# Shaping a nanobody against bacterial thiamine diphosphokinase

Our target, a bacterial thiamine diphosphokinase: MNRKRNLFDNPIIVIANGSFPSHPVPVNYLENHGTIICADGAADKLINYGKKPDVVIGDFDSTKIKNNTRIKNWIEAPNQNKTDLEKTFEWCINNNIIKIVLLGAGGRREDHMLGNLFILAKYHEKLNCEIITNHSKIICASGENHISTHSNQNVSIIATEPIESITLEGLQYDMKNEKIFPSPRAISNKAISNQFYLKSSGKVLVFLNHDK

Our starting nanobody: EVQLVESGGGLVQAGDSLRLSCTASGRTLSNSDVAWFRQAPGKEREFVSVISLRIGRTDYADSVRGRFSISADSAKNTVYLQMNSLKPEDTAVYYCAVEIRIKVGGGFGPEDFDHWGQGTQVTVSS

This is the structural model for those sequences.
């Protein structure tokens, strides 16, 4: 018996405290959302944009955030051995959230962005997540996938560990049962239609660039 | 290419149960989200239930939560919808749909699913 109802309408948008959405693609999610969850300081940025978060997750060191009476739910997540993004993902999972779009996860310190990408891969089997930055959509993929694109879209596929076998079909540079290592070799590929096929023996990161 | 065939619909009375089946061919469903939608006459197609086979989790529309249950049998490449305590307002054509493509879209609307079955009629009389 499941007595816990899903109190959060889809689509579920999570905003991290990196560069705030400015490209039309991530901005469209700010304008067409069901639920917005903000990590810590992202709440201030969203309020300045003219929107109200449904949930704020953070340690609440910011007095400005606590003084804003427009925020319905404050979830205190004190520091421990997990990053703010990991805490947010865990909270989503614990609240029966299956699918999220993560905004604001890039565009600042490179080490934080890299860490966020590893967290995306870490949670691949627990949460359906797409990272959408001001530059690209980023997903983790493993096994057999068909990935939506548009013609001439730039696609980069990056292994974060050795991959024993990867197959790509429907890109400018296809691959068949190739072994790859973390390297720049699969960067700057290009879609030739509205989808491509990917089969990988392990986890890879897929970057789908926005137009312009 | 994947094809979906629904079965198990019919005419029943209020309070009865039915089990719908959706069998896929041409591809295994192991990395997919599989959903049931329904469409009553004169209404838009609406979400009923989803199972995400990659992460092993399910969700339901509020109107059916606690009465309907979605499950899968990987050996048969089949997804089931068990419908209990049926009401006249559950009368609709029920569609199975699968999201094979990874694409932008944070919900379970019809636009998020790229392959559909032909549908099976469920009629619940008072």
């Amino acid at each position: 018996m499941n007595r816990k109802r899903n109190l959060f309408d889809n689509p579920i948008i999570v905003i991290a405290n990196g560069s705030f959405p400015s490209h039309p693609v991530p901005v469209n999610y700010l304008e067409n959302h069901g639920t917005i969850i903000c990590a810590d300081g992202a709440a201030d940025k969203l309020i300045n944009y003219g929107k109200k978060p449904d949930v704020v997750i953070g340690d609440f060191d910011s007095t400005k955030i606590k003084n804003n009476t427009r925020i319905k739910n404050w979830i205190e997540a004190p520091n421990q051995n997990k990053t703010d993004l990991e805490k947010t993902f865990e909270w989503c999972i614990n609240n029966n959230i299956i699918k999220i779009v993560l905004l604001g996860a890039g565009g600042r310190r490179e080490d934080h962005m890299l860490g966020n990408l590893f967290i995306l891969a870490k949670y691949h089997e627990k949460l359906n997540c797409e990272i959408i930055t001001n530059h690209s959509k980023i997903i983790c993929a493993s096994g057999e996938n068909h990935i939506s694109t548009h013609s001439n879209q730039n696609v980069s596929i990056i292994a974060t560990e050795p991959i024993e076998s990867i197959t790509l079909e429907g890109l400018q540079y296809d691959m068949k049962n190739e072994k790859i290592f973390p390297s720049p070799r699969a960067i700057s590929n290009k879609a030739i239609s509205n989808q491509f096929y990917l089969k990988s023996s392990g986890k890879v990161l897929v970057f789908l660039n926005h137009d312009k | 290419e994947v094809q979906l065939v629904e079965s198990g619909g019919g005419l029943v009375q209020a309070g009865d149960s039915l089990r719908l089946s959706c069998t896929a061919s041409g591809r295994t469903l192991s990395n997919s989200d599989v959903a049931w939608f329904r469409q009553a006459p004169g209404k838009e197609r609406e979400f009923v239930s989803v199972i995400s086979l990659r992460i092993g989790r399910t969700d339901y529309a509020d109107s059916v939560r606690g009465r309907f249950s979605i499950s899968a049998d990987s050996a048969k490449n089949t997804v089931y919808l068990q419908m209990n305590s049926l009401k006249p307002e559950d009368t609709a054509v029920y569609y199975c749909a699968v999201e094979i493509r990874i694409k932008v879209g944070g919900g379970f609307g019809p636009e998020d699913f790229d392959h559909w079955g032909q549908g099976t009629q469920v009629t619940v009389s008072s």

The site spans several target strands and their neighbouring loops. The nanobody's CDR1 reaches target Ser142, Glu144 and His146, while CDR2 meets the loops around Ile98 and His124. CDR3 pairs its backbone with the target strand at His146 and Ser148.

Nothing here is measured: the structures are predicted, and each outcome reflects how a model rates the interface. Numbering is sequential along each chain. We compare each mutant with the baseline, the best design so far.

## 1. Arg54→Ser/Arg57→Asp

Replacing both CDR2 arginines ranks far lower than the start. In the baseline, Arg54 hydrogen-bonds to target His124, and Arg57 to the target backbone at Ile97 and Lys126. The mutant cannot be placed reliably, but shorter side chains plausibly fail to reach these partners.

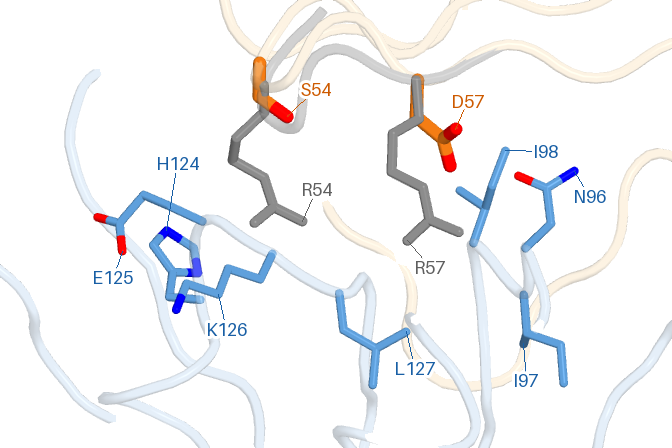
Arg54→Ser/Arg57→Asp laid onto the earlier pose near target Ile97, His124 and Lys126, with old side chains gray, new ones orange and target residues blue. These views use one predicted model apiece and draw its polar contacts as dashes; some don't hold up in repeat predictions, and the text doesn't count them.

## 2. Thr58→Tyr

Tyrosine at 58 ranks about level, so we keep the baseline. Threonine only grazes target Asn96 and Ile98. The mutant adds a hydrogen bond from its backbone to Asn96, with no evident benefit.

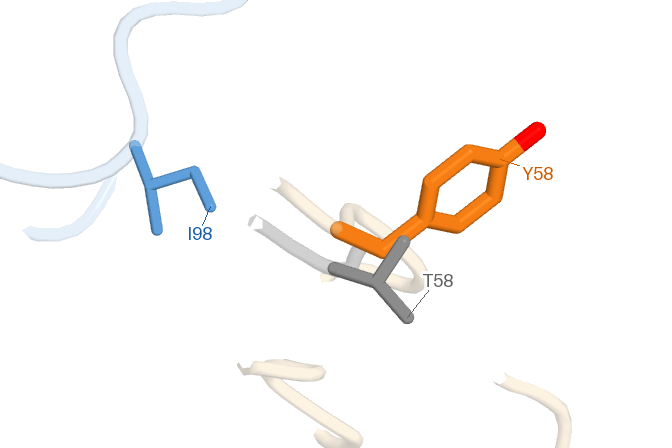
Thr58→Tyr beside target Ile98.

## 3. Asn31→Gln/Ile55→Tyr

With these substitutions, the modelled interface deteriorates. CDR1's Asn31 hydrogen-bonds to the target backbone at Ser142 and Glu144, while CDR2's Ile55 rests against Glu125, Lys126 and Leu127. Larger residues may fit poorly, though we have no dependable pose to check.

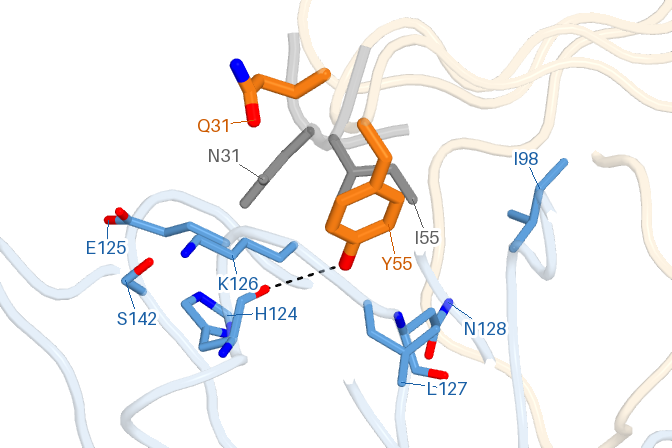
Asn31→Gln/Ile55→Tyr near target Glu125, Lys126, Leu127 and Ser142.

## 4. Asp59→Gln/Gly107→Ser

This pair leaves the ranking essentially unchanged and is not kept. In CDR2, position 59 trades a hydrogen bond to target Asn6 for one to the Asn96 backbone, and leans on Ile98. In CDR3, position 107 stays peripheral with either residue.

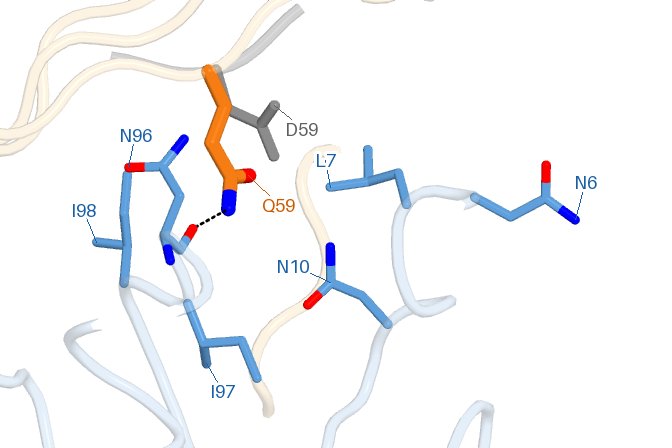
Asp59→Gln among target Asn6, Asn96 and Ile98.

## 5. Asn31→Tyr

Tyrosine at 31 scores below the baseline. Its pose is uncertain, but the likely explanation is that a bulky ring cannot reproduce the small amide's hydrogen bonds to the backbone of target Ser142 and Glu144.

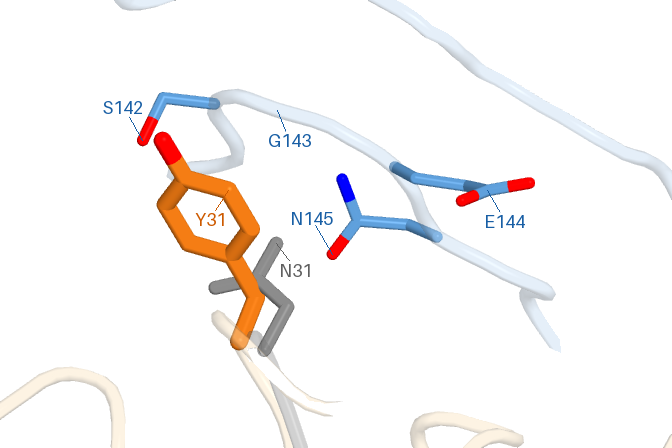
Asn31→Tyr beside target Ser142 through Asn145.

## 6. Arg54→Glu/Arg101→Glu

Reversing both charges ranks far lower. The baseline arginines hydrogen-bond to target His124 and, from CDR3, Gln195. Glutamate is shorter and normally cannot donate such bonds, but without a trustworthy pose that explanation stays tentative.

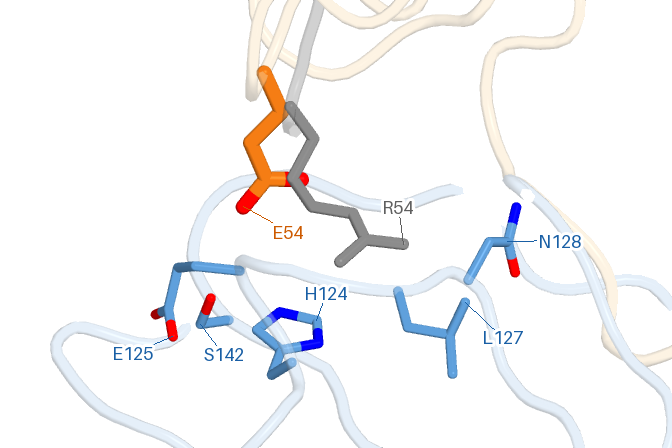
Arg54→Glu laid onto the earlier pose near target His124 and Glu125.

## 7. Asn31→Asp/Phe108→Trp

Here the modelled interface deteriorates sharply, and no reliable placement emerges. Aspartate removes Asn31's side-chain donor, while tryptophan may crowd the spot where CDR3's Phe108 meets target Asn10, Ile98 and Lys99. We cannot separate their effects.

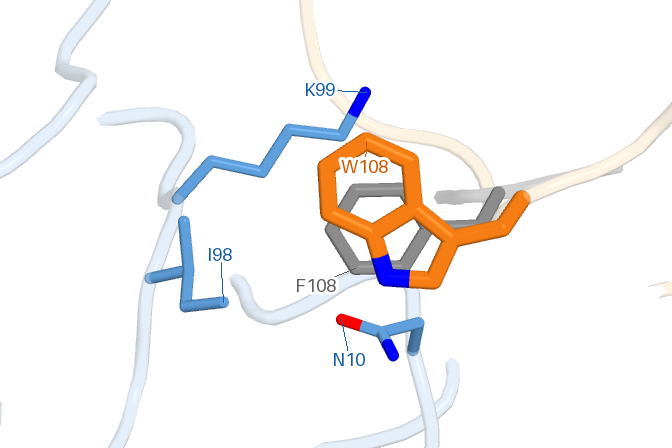
Phe108→Trp beside target Asn10, Ile98 and Lys99.

## 8. Thr58→Ala

Alanine at 58 ranks far higher and becomes our baseline. Like threonine, it hardly touches target Ile98, so local contacts do not explain the gain.

Over in CDR3, however, Val104 leaves target Tyr29, gains contact with Glu130 and Ile139, and forms a backbone hydrogen bond to Lys137. Perhaps a small residue at 58 lets the nanobody settle in a way that threonine and tyrosine do not.

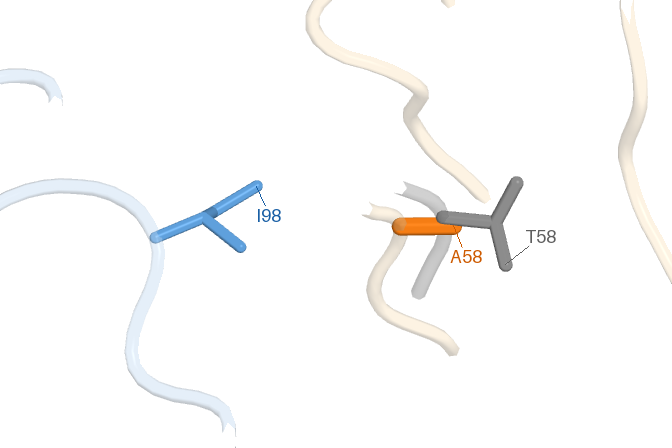
Thr58→Ala beside target Ile98.

## 9. Arg54→Thr/Val104→Trp

This mutant scores far below the new baseline. Thr54 loses the hydrogen bonds to target His124. Trp104 keeps contact with target Glu130 and bonds through its backbone to Tyr29, but leaves Lys137, Ile139 and Leu208, suggesting the ring is too large for that patch. Either substitution could be responsible.

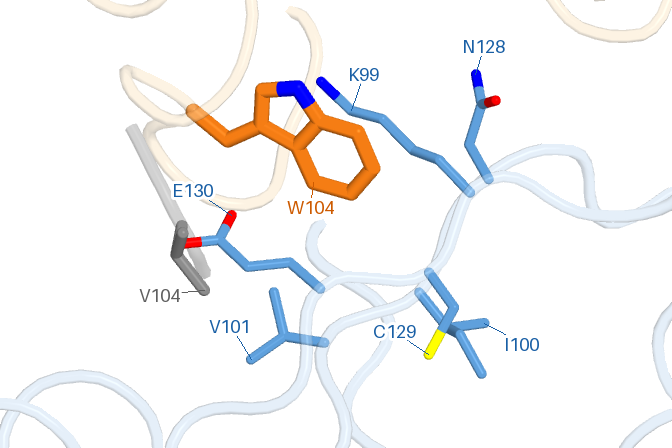
Val104→Trp near target Lys99, Asn128 and Glu130, with the old binder laid onto the new pose.

## 10. Arg57→Ser

Serine at 57 ranks far lower. It still touches target Ile98, but the hydrogen bonds to the backbone of Ile97 and Lys126 disappear. This isolated substitution suggests that arginine's reach and donor groups matter, consistent with the first mutant.

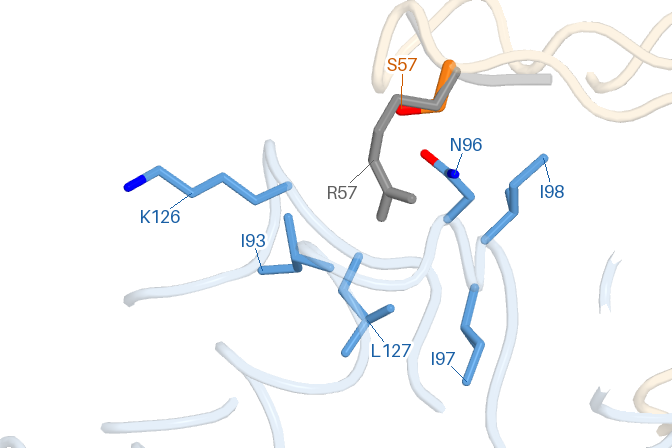
Arg57→Ser among target Ile97, Ile98 and Lys126.

## 11. Ile100→Ser

Serine at 100 makes little difference to the ranking, and the baseline stands. This CDR3 position largely gives up its contact with target His146, while binder Arg27 gains packing there. The isoleucine's contribution appears replaceable.

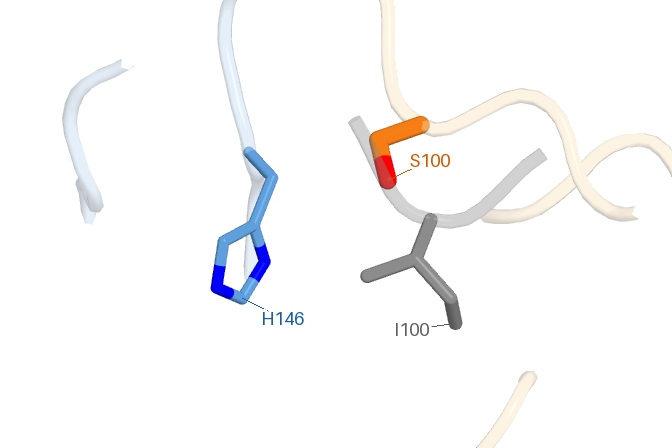
Ile100→Ser beside target His146.

## 12. Asn31→Tyr/Phe108→Ser

Together, these substitutions score far below the baseline. Tyr31 lies against target Ser142 and Gly143 without asparagine's hydrogen bonds, and Ser108 loses the ring's packing against Ile98 and Lys99. Tyr31 alone ranks lower on the earlier baseline, so we cannot assign this whole drop to Ser108.

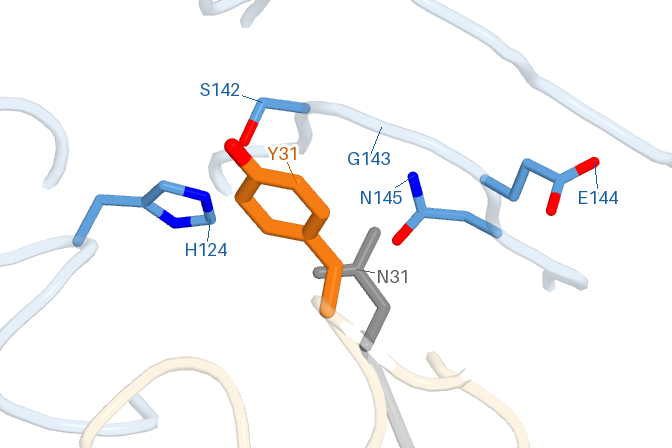
Asn31→Tyr near target Ser142, Gly143 and Glu144.

## 13. Ser52→Ile/Ile102→Arg

The modelled interface improves with this pair, and we carry both forward. In CDR2, Ser52 has no steady partner, whereas isoleucine reaches target Ile98 and Asn128.

In CDR3, Arg102 exchanges packing against target Asn145 for Ile139 and adds a salt bridge to Glu130, preserving the backbone pairing with His146 and Ser148. Added nonpolar contact and complementary charge could each help; neither is tested alone.

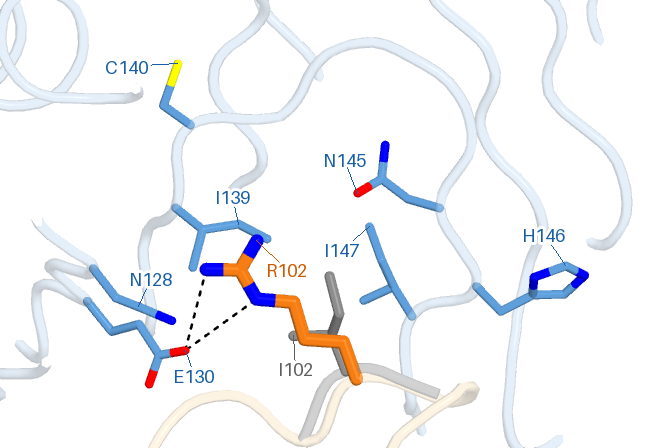
Ile102→Arg among target Glu130, Ile139, Asn145 and His146.

## 14. Arg27→Gly/Gly106→Ala

This combination ranks lower. In CDR1, Gly27 loses arginine's hydrogen bond to target His146. In CDR3, Ala106 touches target Pro11 and Tyr29 but lacks glycine's backbone bond to Lys99. The binder's Arg102 salt bridge also goes, and any of these losses might contribute.

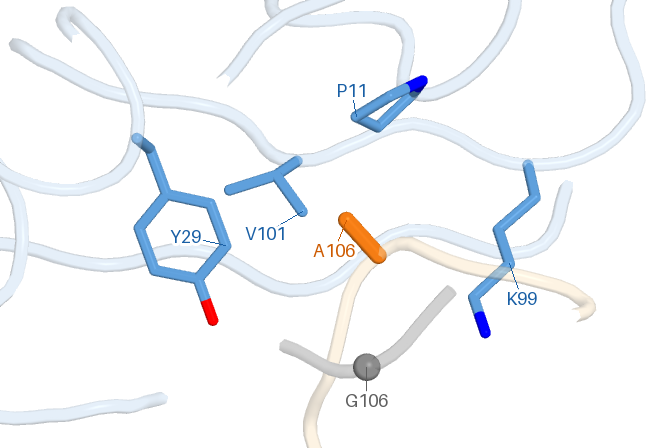
Gly106→Ala near target Pro11, Tyr29 and Lys99.

## 15. Asp59→Thr/Gly106→Tyr

With this pair, the modelled interface deteriorates greatly. Thr59 stays against target Ile98 but drops the baseline's hydrogen bond to Asn10. Tyr106 only brushes the target and loses the bond to Lys99, and the Arg102 salt bridge disappears again. Both mutants at 106 hint that the loop needs glycine, although each carries another substitution.

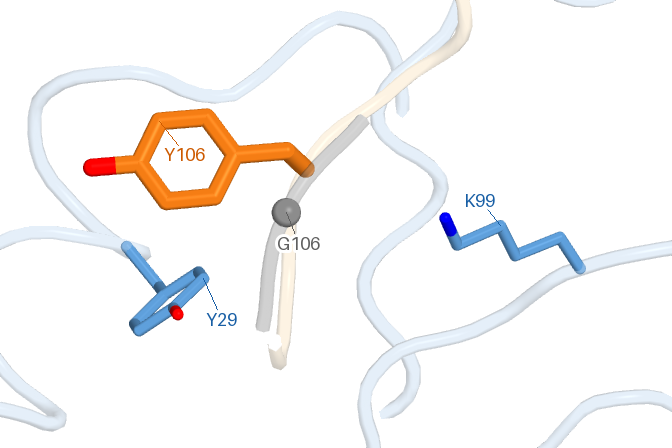
Gly106→Tyr beside target Tyr29 and Lys99.

## 16. Gly105→Ala

Adding just a methyl group at 105 ranks far lower. The backbone hydrogen bonds to target Tyr29 and Glu130 survive, and alanine even adds contact with Glu130, so the local contacts offer no explanation. Glycine may permit a CDR3 conformation that alanine strains.

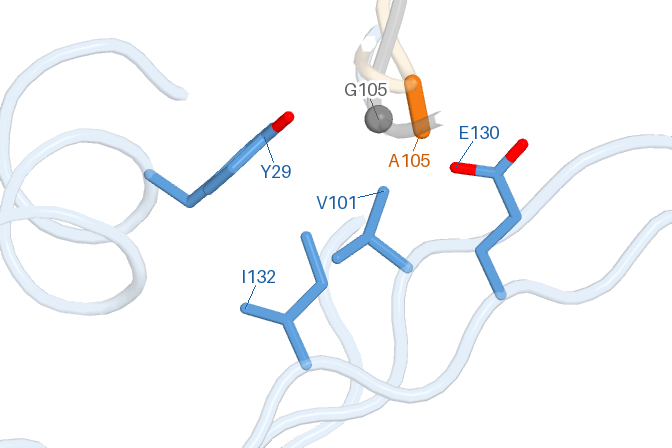
Gly105→Ala near target Tyr29, Glu130 and Ile132.

## 17. Arg101→Val/Val104→Ile

This mutant scores above the baseline, and both substitutions stay. The binder's Val101 gives up a hydrogen bond to target Ser148 but nestles against His146, Ser148 and Gln195. Ile104 retains valine's target partners, Glu130, Lys137, Ile139 and Leu208, and may fill that patch more snugly. We cannot credit either alone.

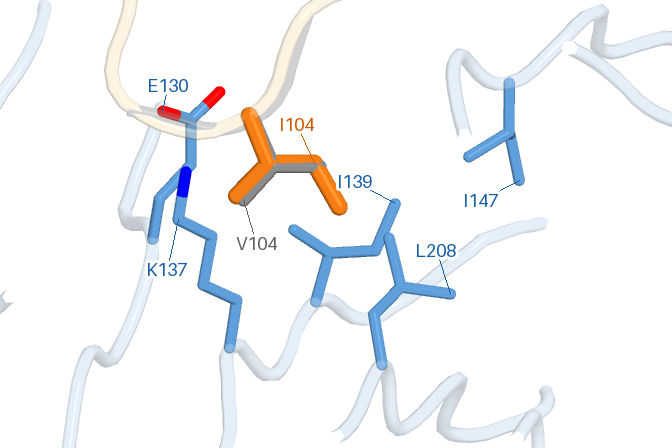
Val104→Ile among target Glu130, Lys137, Ile139 and Leu208.

## The resulting design

The best design carries Ser52→Ile/Thr58→Ala/Arg101→Val/Ile102→Arg/Val104→Ile. It ranks far higher than the start, with a confidently predicted interface.

Its sequence: EVQLVESGGGLVQAGDSLRLSCTASGRTLSNSDVAWFRQAPGKEREFVSVIILRIGRADYADSVRGRFSISADSAKNTVYLQMNSLKPEDTAVYYCAVEIVRKIGGGFGPEDFDHWGQGTQVTVSS

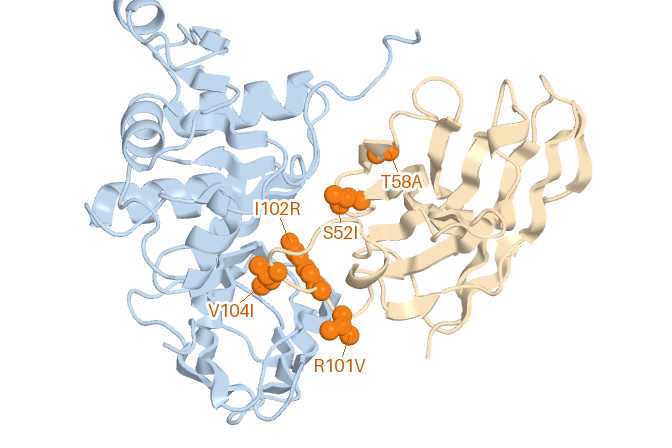
The final complex, with the target pale blue, the binder pale orange and side chains that differ from the start as orange spheres.

So what does this target want? At its loops, the predictions favor binder side chains that donate hydrogen bonds to exposed backbone: a compact amide at 31 and long arginines at 54 and 57. They also favor nonpolar contact from Ile52, Ile55 and Phe108, though these are only tested in pairs, and a small alanine at 58.

Along its strands, they favor a CDR3 that keeps its backbone pairing with target His146 and Ser148. The preferred loop has valine at 101, a positive residue at 102 facing target Glu130, a medium branched side chain at 104, and glycines at 105 and 106.

The predictions argue against shortening the CDR2 arginines, enlarging Asn31, putting a bulky ring at 104 or adding side chains at 105 and 106, even where doing so creates new contacts.